# Side-chain substitutions in a minibinder against an Hpt domain

The binder covers a largely helical surface of the target, an Hpt domain-containing protein from Hyphomicrobiales. A hydrophobic patch lies at its centre, bordered by polar and acidic side chains and by a short loop bearing a phenylalanine. All structures and effects described here are computed, and none rests on a binding measurement.

Target sequence: MSAVSQQHFVSHPEPVTSLVFDEDHFARQTFGDFGLQQEIIALFLAQVDDARKALAAPMTTTAWRFMTHTLKGSAGAVGALRLAELAAGWELAGSPKDADMRLAILQQFESETAAFAAAARLYRN

Starting binder sequence: DEEEVERLKKILKRFEKYLEKIGDDPEKKEDLLYFANIVINAAAKNPKLAEKVWEFYFPLIRRI

Predicted complex (target, then binder):
Amino acid sequence: MSAVSQQHFVSHPEPVTSLVFDEDHFARQTFGDFGLQQEIIALFLAQVDDARKALAAPMTTTAWRFMTHTLKGSAGAVGALRLAELAAGWELAGSPKDADMRLAILQQFESETAAFAAAARLYRN
Amino acid sequence: DEEEVERLKKILKRFEKYLEKIGDDPEKKEDLLYFANIVINAAAKNPKLAEKVWEFYFPLIRRI
């Protein structure tokens, strides 16, 4: 096993370069409809929580690709661009090979989810 | 439950309302599809809920 294959989990993860929340994109794609925006954010955060729970256990390659592909699309649509970038990288990299890799992925996901939820707080209630 | 069915149906009906405003904008079409998929994935947690929501979901995605 080369050190390159494990570098992402042993060192500090590279920061994603995208916006936490592209609110202008979200407003355009939801037609400025605040009530609809609130519903979409609530459902998206529930989807993110489901993905977080799934990450707590090993996944097959097929389940991993489905979950990451679905998350990438949903995150992109709501303007959660860091989460979308994260999911895109996961889809390309494949499922984590061991529990240490999975824990590192989960910790990064939880951090970026918290950042998005904070940035979108006006739409959460 | 029946309240959640009505909530999800109302969301899909609002997407349908906006479908005419999208025109040929491929980004808006793609994002509307992902929004509709967020709704149906929430419904899929309960098969009876999903069944009742599908009659609004499938016609919508065919028009996108």

The binder has 64 residues and three helices. Helix 1 runs along target L36, E39 and L43 towards the loop carrying target F31 and D33. Helix 2 crosses the patch around target I40, F44, A77 and V78, while helix 3 makes no steady contact with the target. Each round applies two substitutions, always in the binder, to the incumbent, the best design so far.

## Binder helices 2 and 3

Round 1 combines A42S with L60N. Binder A42, in helix 2, only grazes target L43, and L60, in helix 3, has no lasting target contact. The pair is predicted to fall far behind the incumbent. The model cannot place the variant with confidence, so there are no new contacts to interpret. Both substitutions add polarity and could unsettle the binder's own packing.

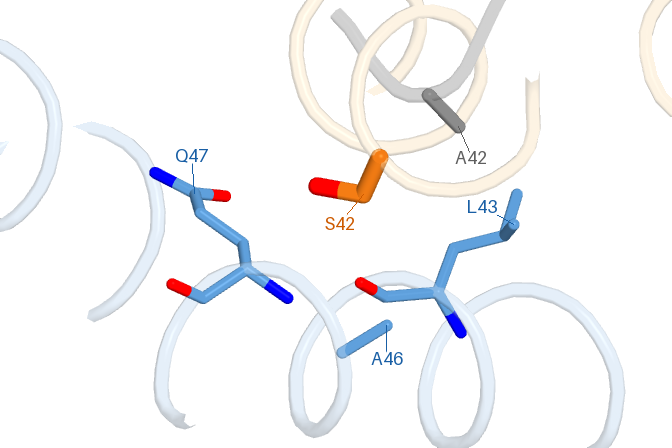
A42S laid onto the earlier pose near target L43, A46 and Q47, with the old side chain gray, the new one orange and target residues blue. Only one of the repeated predictions is pictured each time, with dashes for its possible hydrogen bonds; some don't hold up in repeat predictions, and the text doesn't count them.

Round 2 pairs F35L with L60N. Binder F35 lies in the middle of the interface, against target Q29, T30, I40, A77 and V78. The computed effect on binding is strongly unfavorable. L35 reaches only target Q29, binder K28 loses its contacts with target Q29 and F31, and binder D31 loses its hydrogen bond to target H25. Leucine is probably too small to fill the space of the ring, although L60N may account for much of the decline.

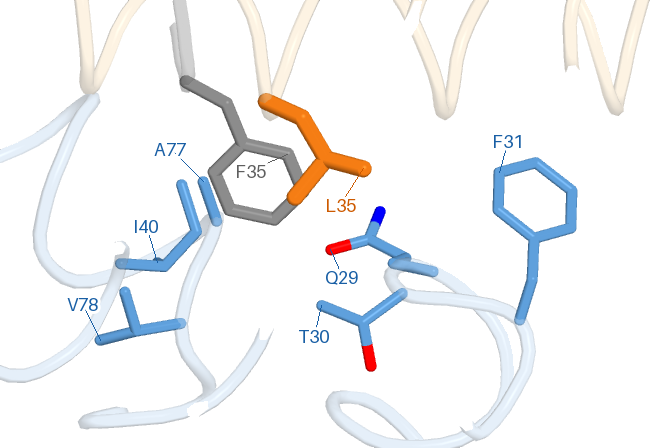
F35L among target Q29, T30, F31, I40, A77 and V78.

Round 3 makes F56R and L60N, at two helix 3 positions that stand clear of the target. The model suggests that affinity ends up much lower than before, and it finds no reliable pose. If these hydrophobic residues help hold the helices together, a charge and an amide would be poor replacements.

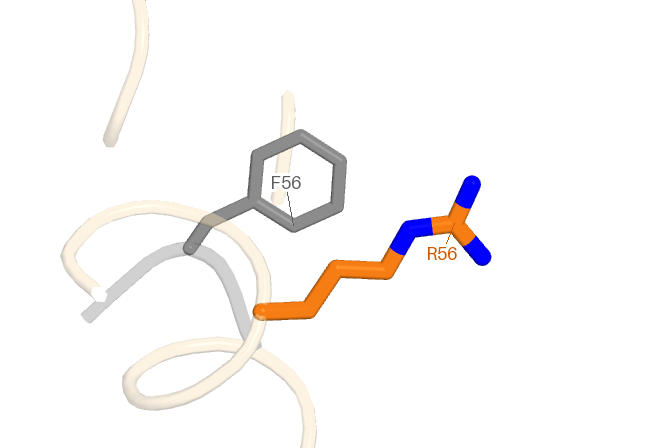
F56R laid onto the earlier pose, with no target residue close enough to draw.

Round 4 joins L60N to I61L, whose original isoleucine is likewise out of steady contact with the target. This variant should also trail the incumbent by a wide margin. Neither new side chain engages the target, and the loss of the hydrogen bond from binder K28 to target Q29 seems too little to explain the result. Since I61L is conservative, suspicion falls on the recurring L60N.

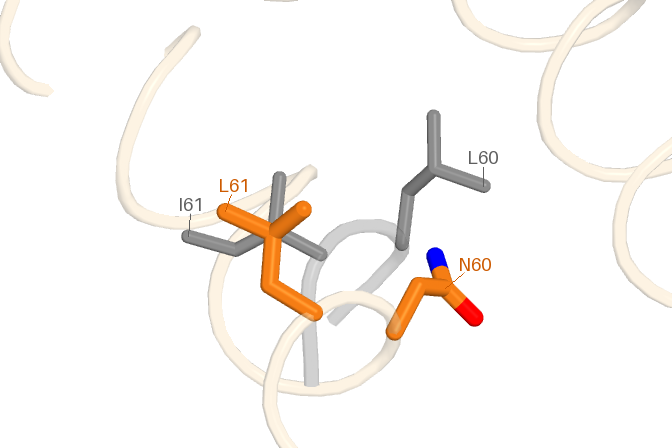
L60N and I61L, with no target residue within drawing range.

## The target's F31 loop and the length of binder helix 2

Round 5 introduces Y18I and N41R. Binder Y18, in helix 1, rests on target F31, D33 and L36 and hydrogen-bonds to D33, while N41, in helix 2, brushes target T70. The predicted effect on binding is favorable, and the variant becomes the incumbent. I18 sits against target T30 and F31, R41 lies along target Q47 and T70, and binder F35 gains target F26. A compact hydrophobic residue may fit well beside the loop even without the hydrogen bond, and arginine has the reach that asparagine lacks. Their contributions cannot be separated.

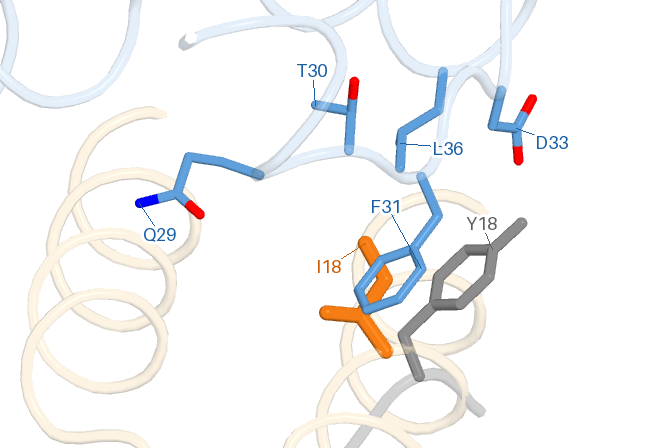
Y18I beside target Q29, T30, F31, D33 and L36.

Round 6 tests Y34S with L49N. Binder Y34, in helix 2, lies over target G73, and L49, in helix 3, makes no steady target contact. The model suggests a higher affinity than before, so both substitutions join Y18I and N41R in the incumbent. S34 hydrogen-bonds to the backbone of target G73, N49 stays away from the target, and binder R41 gives up target Q47. Glycine leaves the backbone accessible, which plausibly suits a short hydroxyl side chain, though L49N may contribute through the binder's fold.

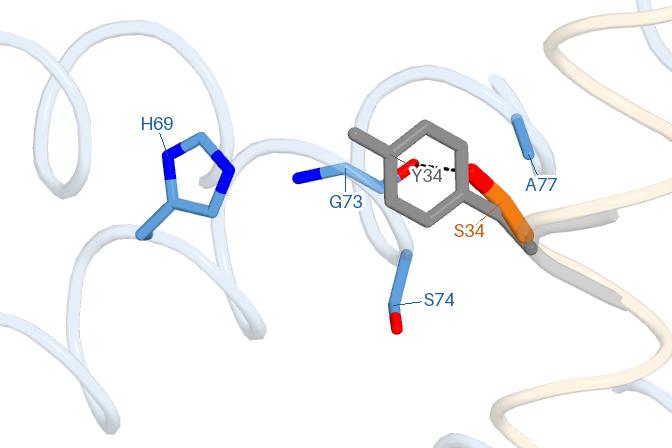
Y34S near target H69, G73, S74 and A77.

Round 7 combines V39I with L60N. Binder V39, in helix 2, makes only glancing contact with target L43. The variant is expected to finish well behind the incumbent. I39 meets target I40, but the binder shifts: its I11, R14 and L32 gain target L43, G35 and F31 respectively, while its R7, L8 and I18 lose their packing on target E39, L43 and T30. Either the added methyl group or a disturbance from L60N could be responsible.

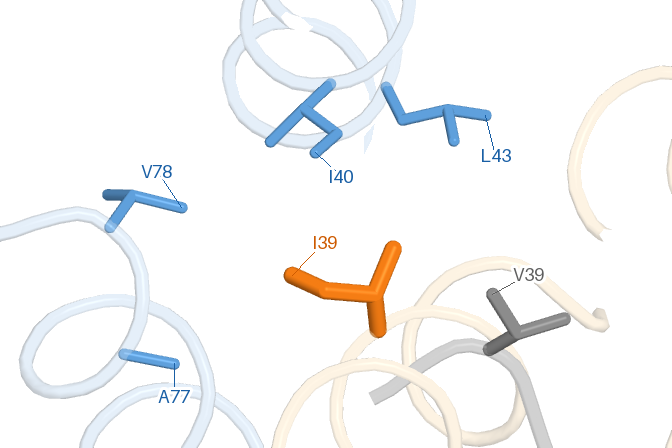
V39I near target I40, L43, A77 and V78, with the old binder laid onto the new pose.

Round 8 makes K28G and Y57F. Binder K28, early in helix 2, leans on target F31, and Y57, in helix 3, has no regular target partner. The computed effect on binding is unfavorable. G28 scarcely reaches target Q29, and F57 remains off the interface. Binder R14 gains packing on target D33, and V39 and A42 on target L43, but binder L8 and F15 lose target L43 and I40. Glycine removes the aliphatic stem that covered the target's ring and may also loosen the helix.

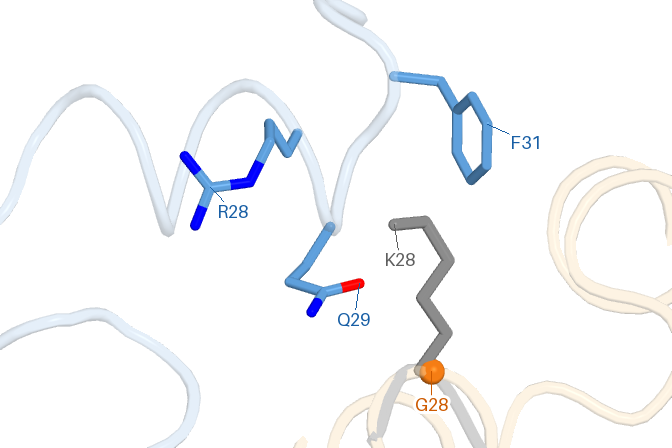
K28G beside target R28, Q29 and F31.

Round 9 introduces K21I and K45F. Binder K21, in helix 1, lies against target F31, and K45, at the far end of helix 2, forms a salt bridge with target D50. Modelled affinity drops sharply. I21 has no stable contact, and F45 rests on target D50 and M67 without any charge to offer. Binder I18, D31 and F35 also lose packing on target T30, Q29 and F26, respectively. The lysines probably supply reach at one site and charge complementarity at the other.

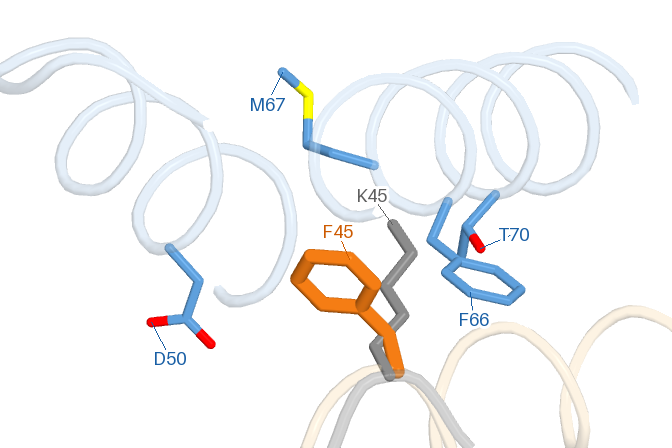
K45F near target D50, F66, M67 and T70, with the old binder laid onto the new pose.

## Binder helix 3 and the start of helix 2

Round 10 applies F56R and L60N again, now to the updated incumbent, in which neither original residue steadily touches the target. The pair is predicted to land far behind. This time a pose is obtained, but it is displaced, and both new residues remain out of contact. Binder I11, R14 and L32 gain the same partners as in round 7, while R7 loses target E39, salt bridge included, and L8 loses target L43. This is consistent with a change in helix 3 passing through the fold to helix 1.

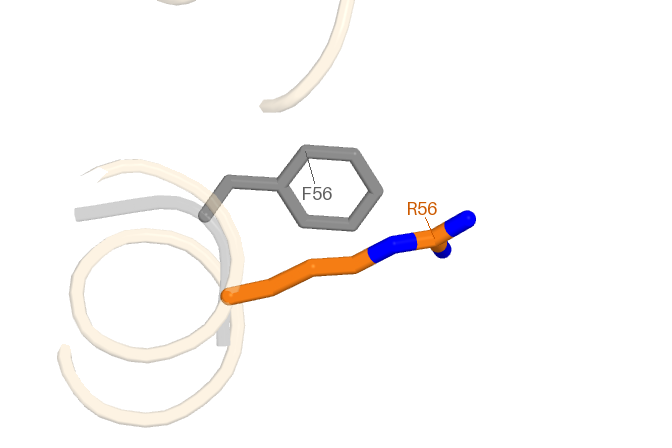
F56R with the old binder laid onto the new pose and no target residue near enough to draw.

Round 11 pairs D31A with I64L. Binder D31 hydrogen-bonds to target H25 and Q29 and lies against Q29 and A77, whereas the terminal I64 has no lasting target contact. The expected effect on binding is unfavorable. A31 retains only packing on target Q29, and L64 gains nothing. The missing carboxylate is the likelier cause, because a methyl group cannot accept hydrogen bonds.

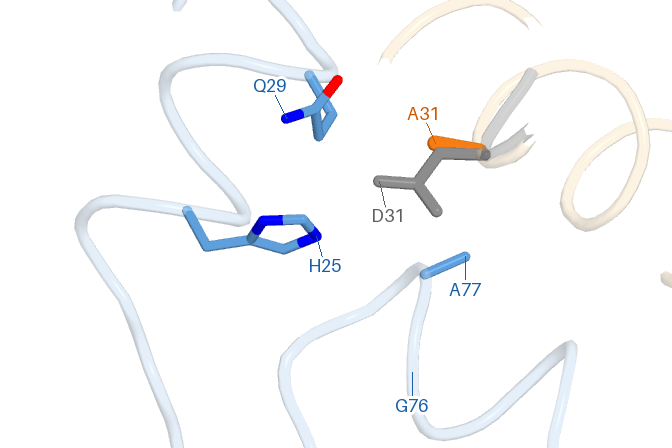
D31A near target H25, Q29, G76 and A77.

Round 12 brings together K28G, at the binder lysine that covers target F31, and L60N, away from the interface. The model puts affinity far below that of the incumbent. G28 again only skims target Q29, N60 finds no partner, and binder R7 loses its packing on target E39. K28G fares less badly alongside Y57F, which suggests that L60N adds a penalty of its own.

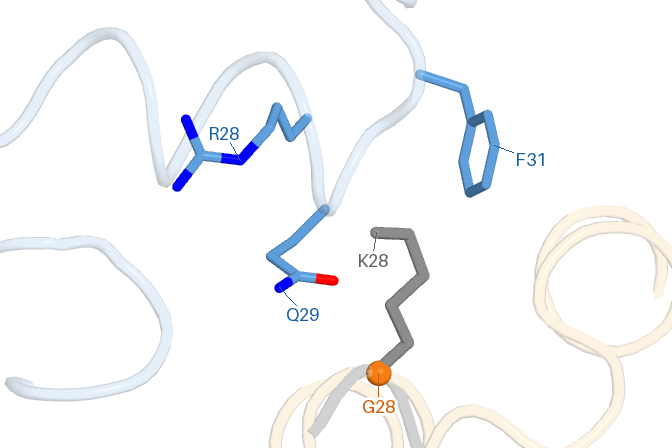
K28G with target R28, Q29 and F31 drawn.

Round 13 combines Y57F and L60N, replacing two helix 3 residues that lack steady target contacts. The variant should come out far behind the incumbent. Neither replacement reaches the target, yet the pose moves. Binder I11, R14 and I18 pick up target L43, G35 and L36, while R7 parts from target E39 and L8 from target L43. Y57F also does less badly with K28G, again implicating L60N, presumably through the binder's internal packing.

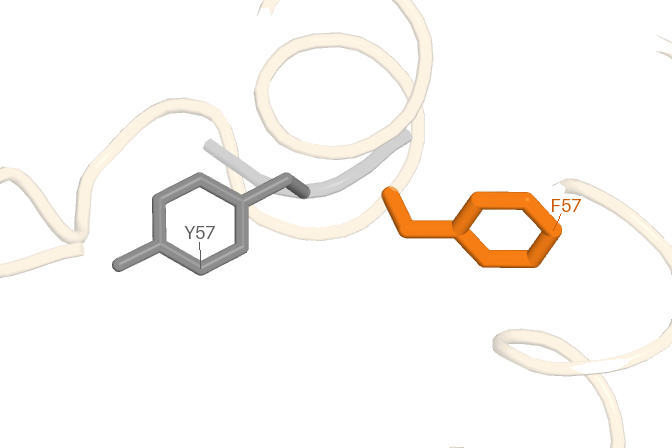
Y57F with the old binder laid onto the new pose and no target residue in drawing range.

Round 14 makes D31A and F56R. Binder D31 is the hydrogen-bond partner of target H25 and Q29, and F56 lies off the interface. The predicted effect on binding is heavily unfavorable, with no dependable pose. The decline exceeds that of D31A with I64L, so F56R appears to be harmful even when L60 is intact.

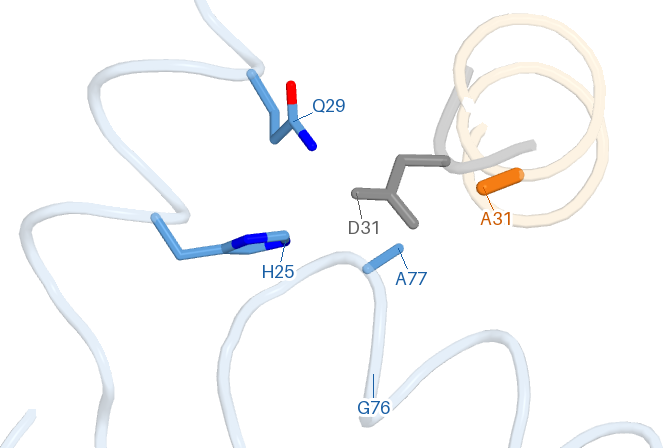
D31A laid onto the earlier pose near target H25, Q29, G76 and A77.

## Binder helix 1 and the target's polar rim

Round 15 introduces R7P and K28Q. Binder R7 lies along target E39 and forms a salt bridge with it, while K28 rests on target F31. The model suggests a steep fall in affinity and cannot settle on a pose. Proline removes the charge and interrupts helical hydrogen bonding, making R7P the more obvious suspect, though K28Q is not tested separately.

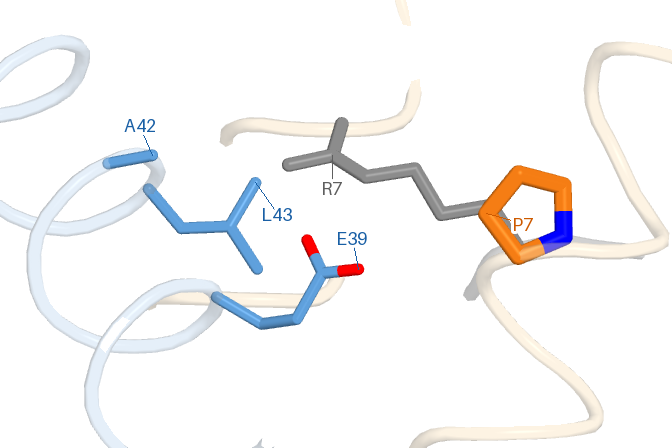
R7P laid onto the earlier pose beside target E39, A42 and L43.

Round 16 tests I11E with E27R. Binder I11 sits against target E39, and E27, in helix 2, lightly touches target H25 and Q29. The pair is expected to fall a long way behind the incumbent, and its placement on the target is uncertain. A glutamate at position 11 would face the target's E39, so repulsion is a reasonable explanation. The charge reversal at position 27 may add to it.

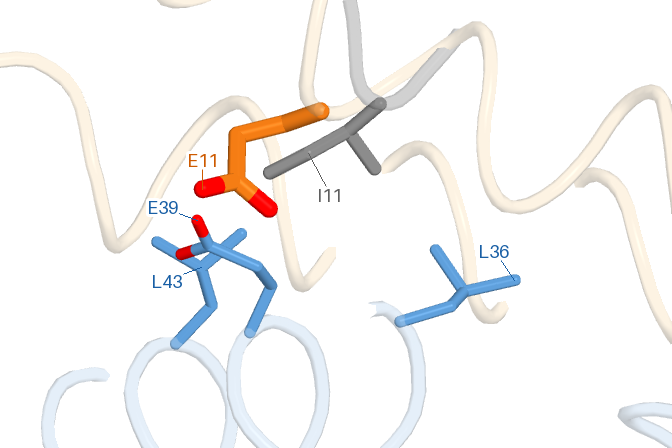
I11E laid onto the earlier pose near target L36, E39 and L43.

Round 17 makes R14L and I18L. Binder R14 forms a salt bridge with target D33 and lies on target L36, while I18 contacts target T30 and F31. The computed effect on binding is unfavorable. L14 keeps target L36 but loses the salt bridge, L18 keeps the isoleucine's partners and adds L36, and binder R7 loses packing on target E39. With the contacts at position 18 preserved, the lost charge pair is the more likely cause.

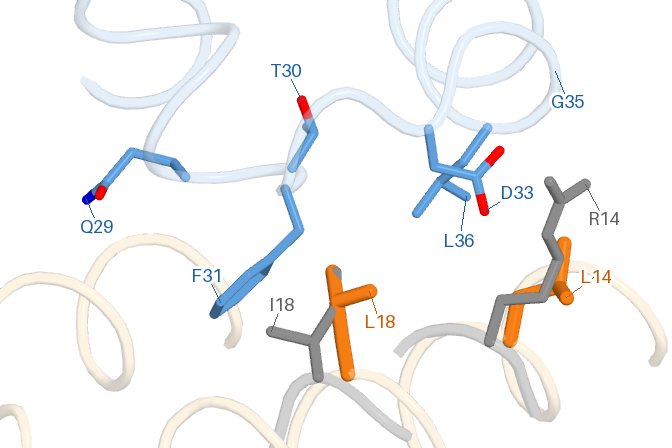
I18L and R14L among target Q29, T30, F31, D33, G35 and L36.

Round 18 combines I18S with D31A. Binder I18 covers target T30 and F31, and D31 hydrogen-bonds to target H25 and Q29. Predicted affinity is much lower than before. S18 holds only target F31, and A31 is left in marginal contact with target Q29 and A77. The penalty is larger than for D31A with I64L, suggesting that serine is too small and polar for position 18.

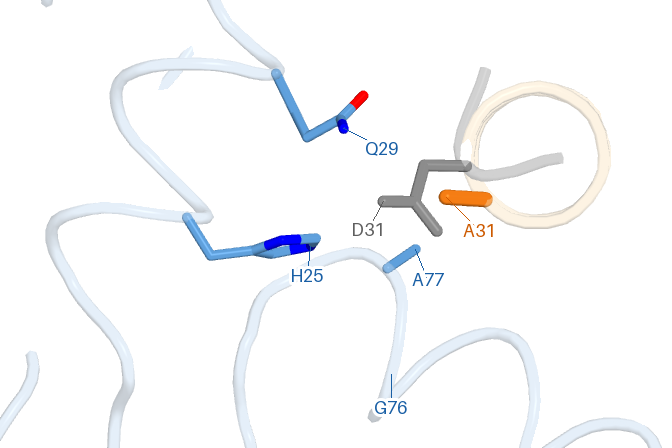
D31A with target H25, Q29, G76 and A77 drawn.

## What the target wants from a binder

The best design overall is the incumbent from round 6, carrying Y18I, Y34S, N41R and L49N. It is predicted to bind better than the starting design, and its interface is modelled with confidence.

Final binder sequence: DEEEVERLKKILKRFEKILEKIGDDPEKKEDLLSFANIVIRAAAKNPKNAEKVWEFYFPLIRRI

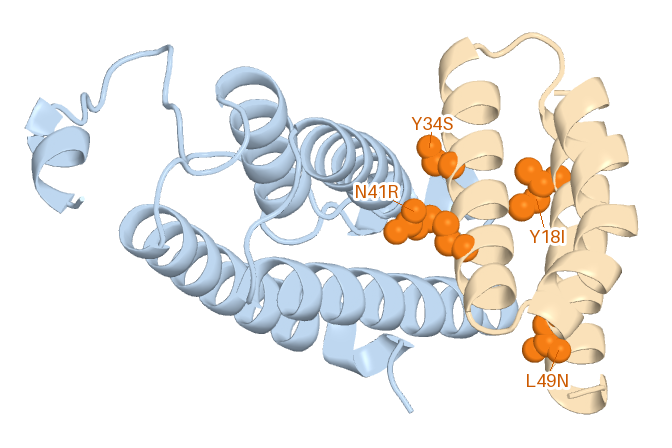
The whole final complex, with the target pale blue, the binder pale orange and the side chains that differ from the start as orange spheres.

The predictions favor a hydrophobic centre in which binder F35 spans target F26, Q29, T30, I40, A77 and V78, and binder I38 covers target L43, F44 and S74. Binder L8 and F15 extend this cover over target L43, L36 and I40. Of these positions, only 35 is varied here. Around target F31, the favored arrangement is a mid-sized hydrophobic residue at binder position 18, supported by I22 and the long stems of K21 and K28.

At the rim, the predictions favor positive charges at binder positions 7, 14 and 45, opposite target E39, D33 and D50, and a hydrogen-bond acceptor at 31 for target H25 and Q29. A small hydroxyl at binder position 34 suits the backbone of target G73, and a long side chain at 41 reaches target T70.

Because every substitution is made with a partner, individual assignments remain inferences. With that caveat, the predictions argue against an acid facing target E39, proline or glycine at the helical contact positions, and removal of the rim's salt bridges. They also argue against polar replacements for binder F56 and L60, which make no steady contact with the target but probably support the helices that do.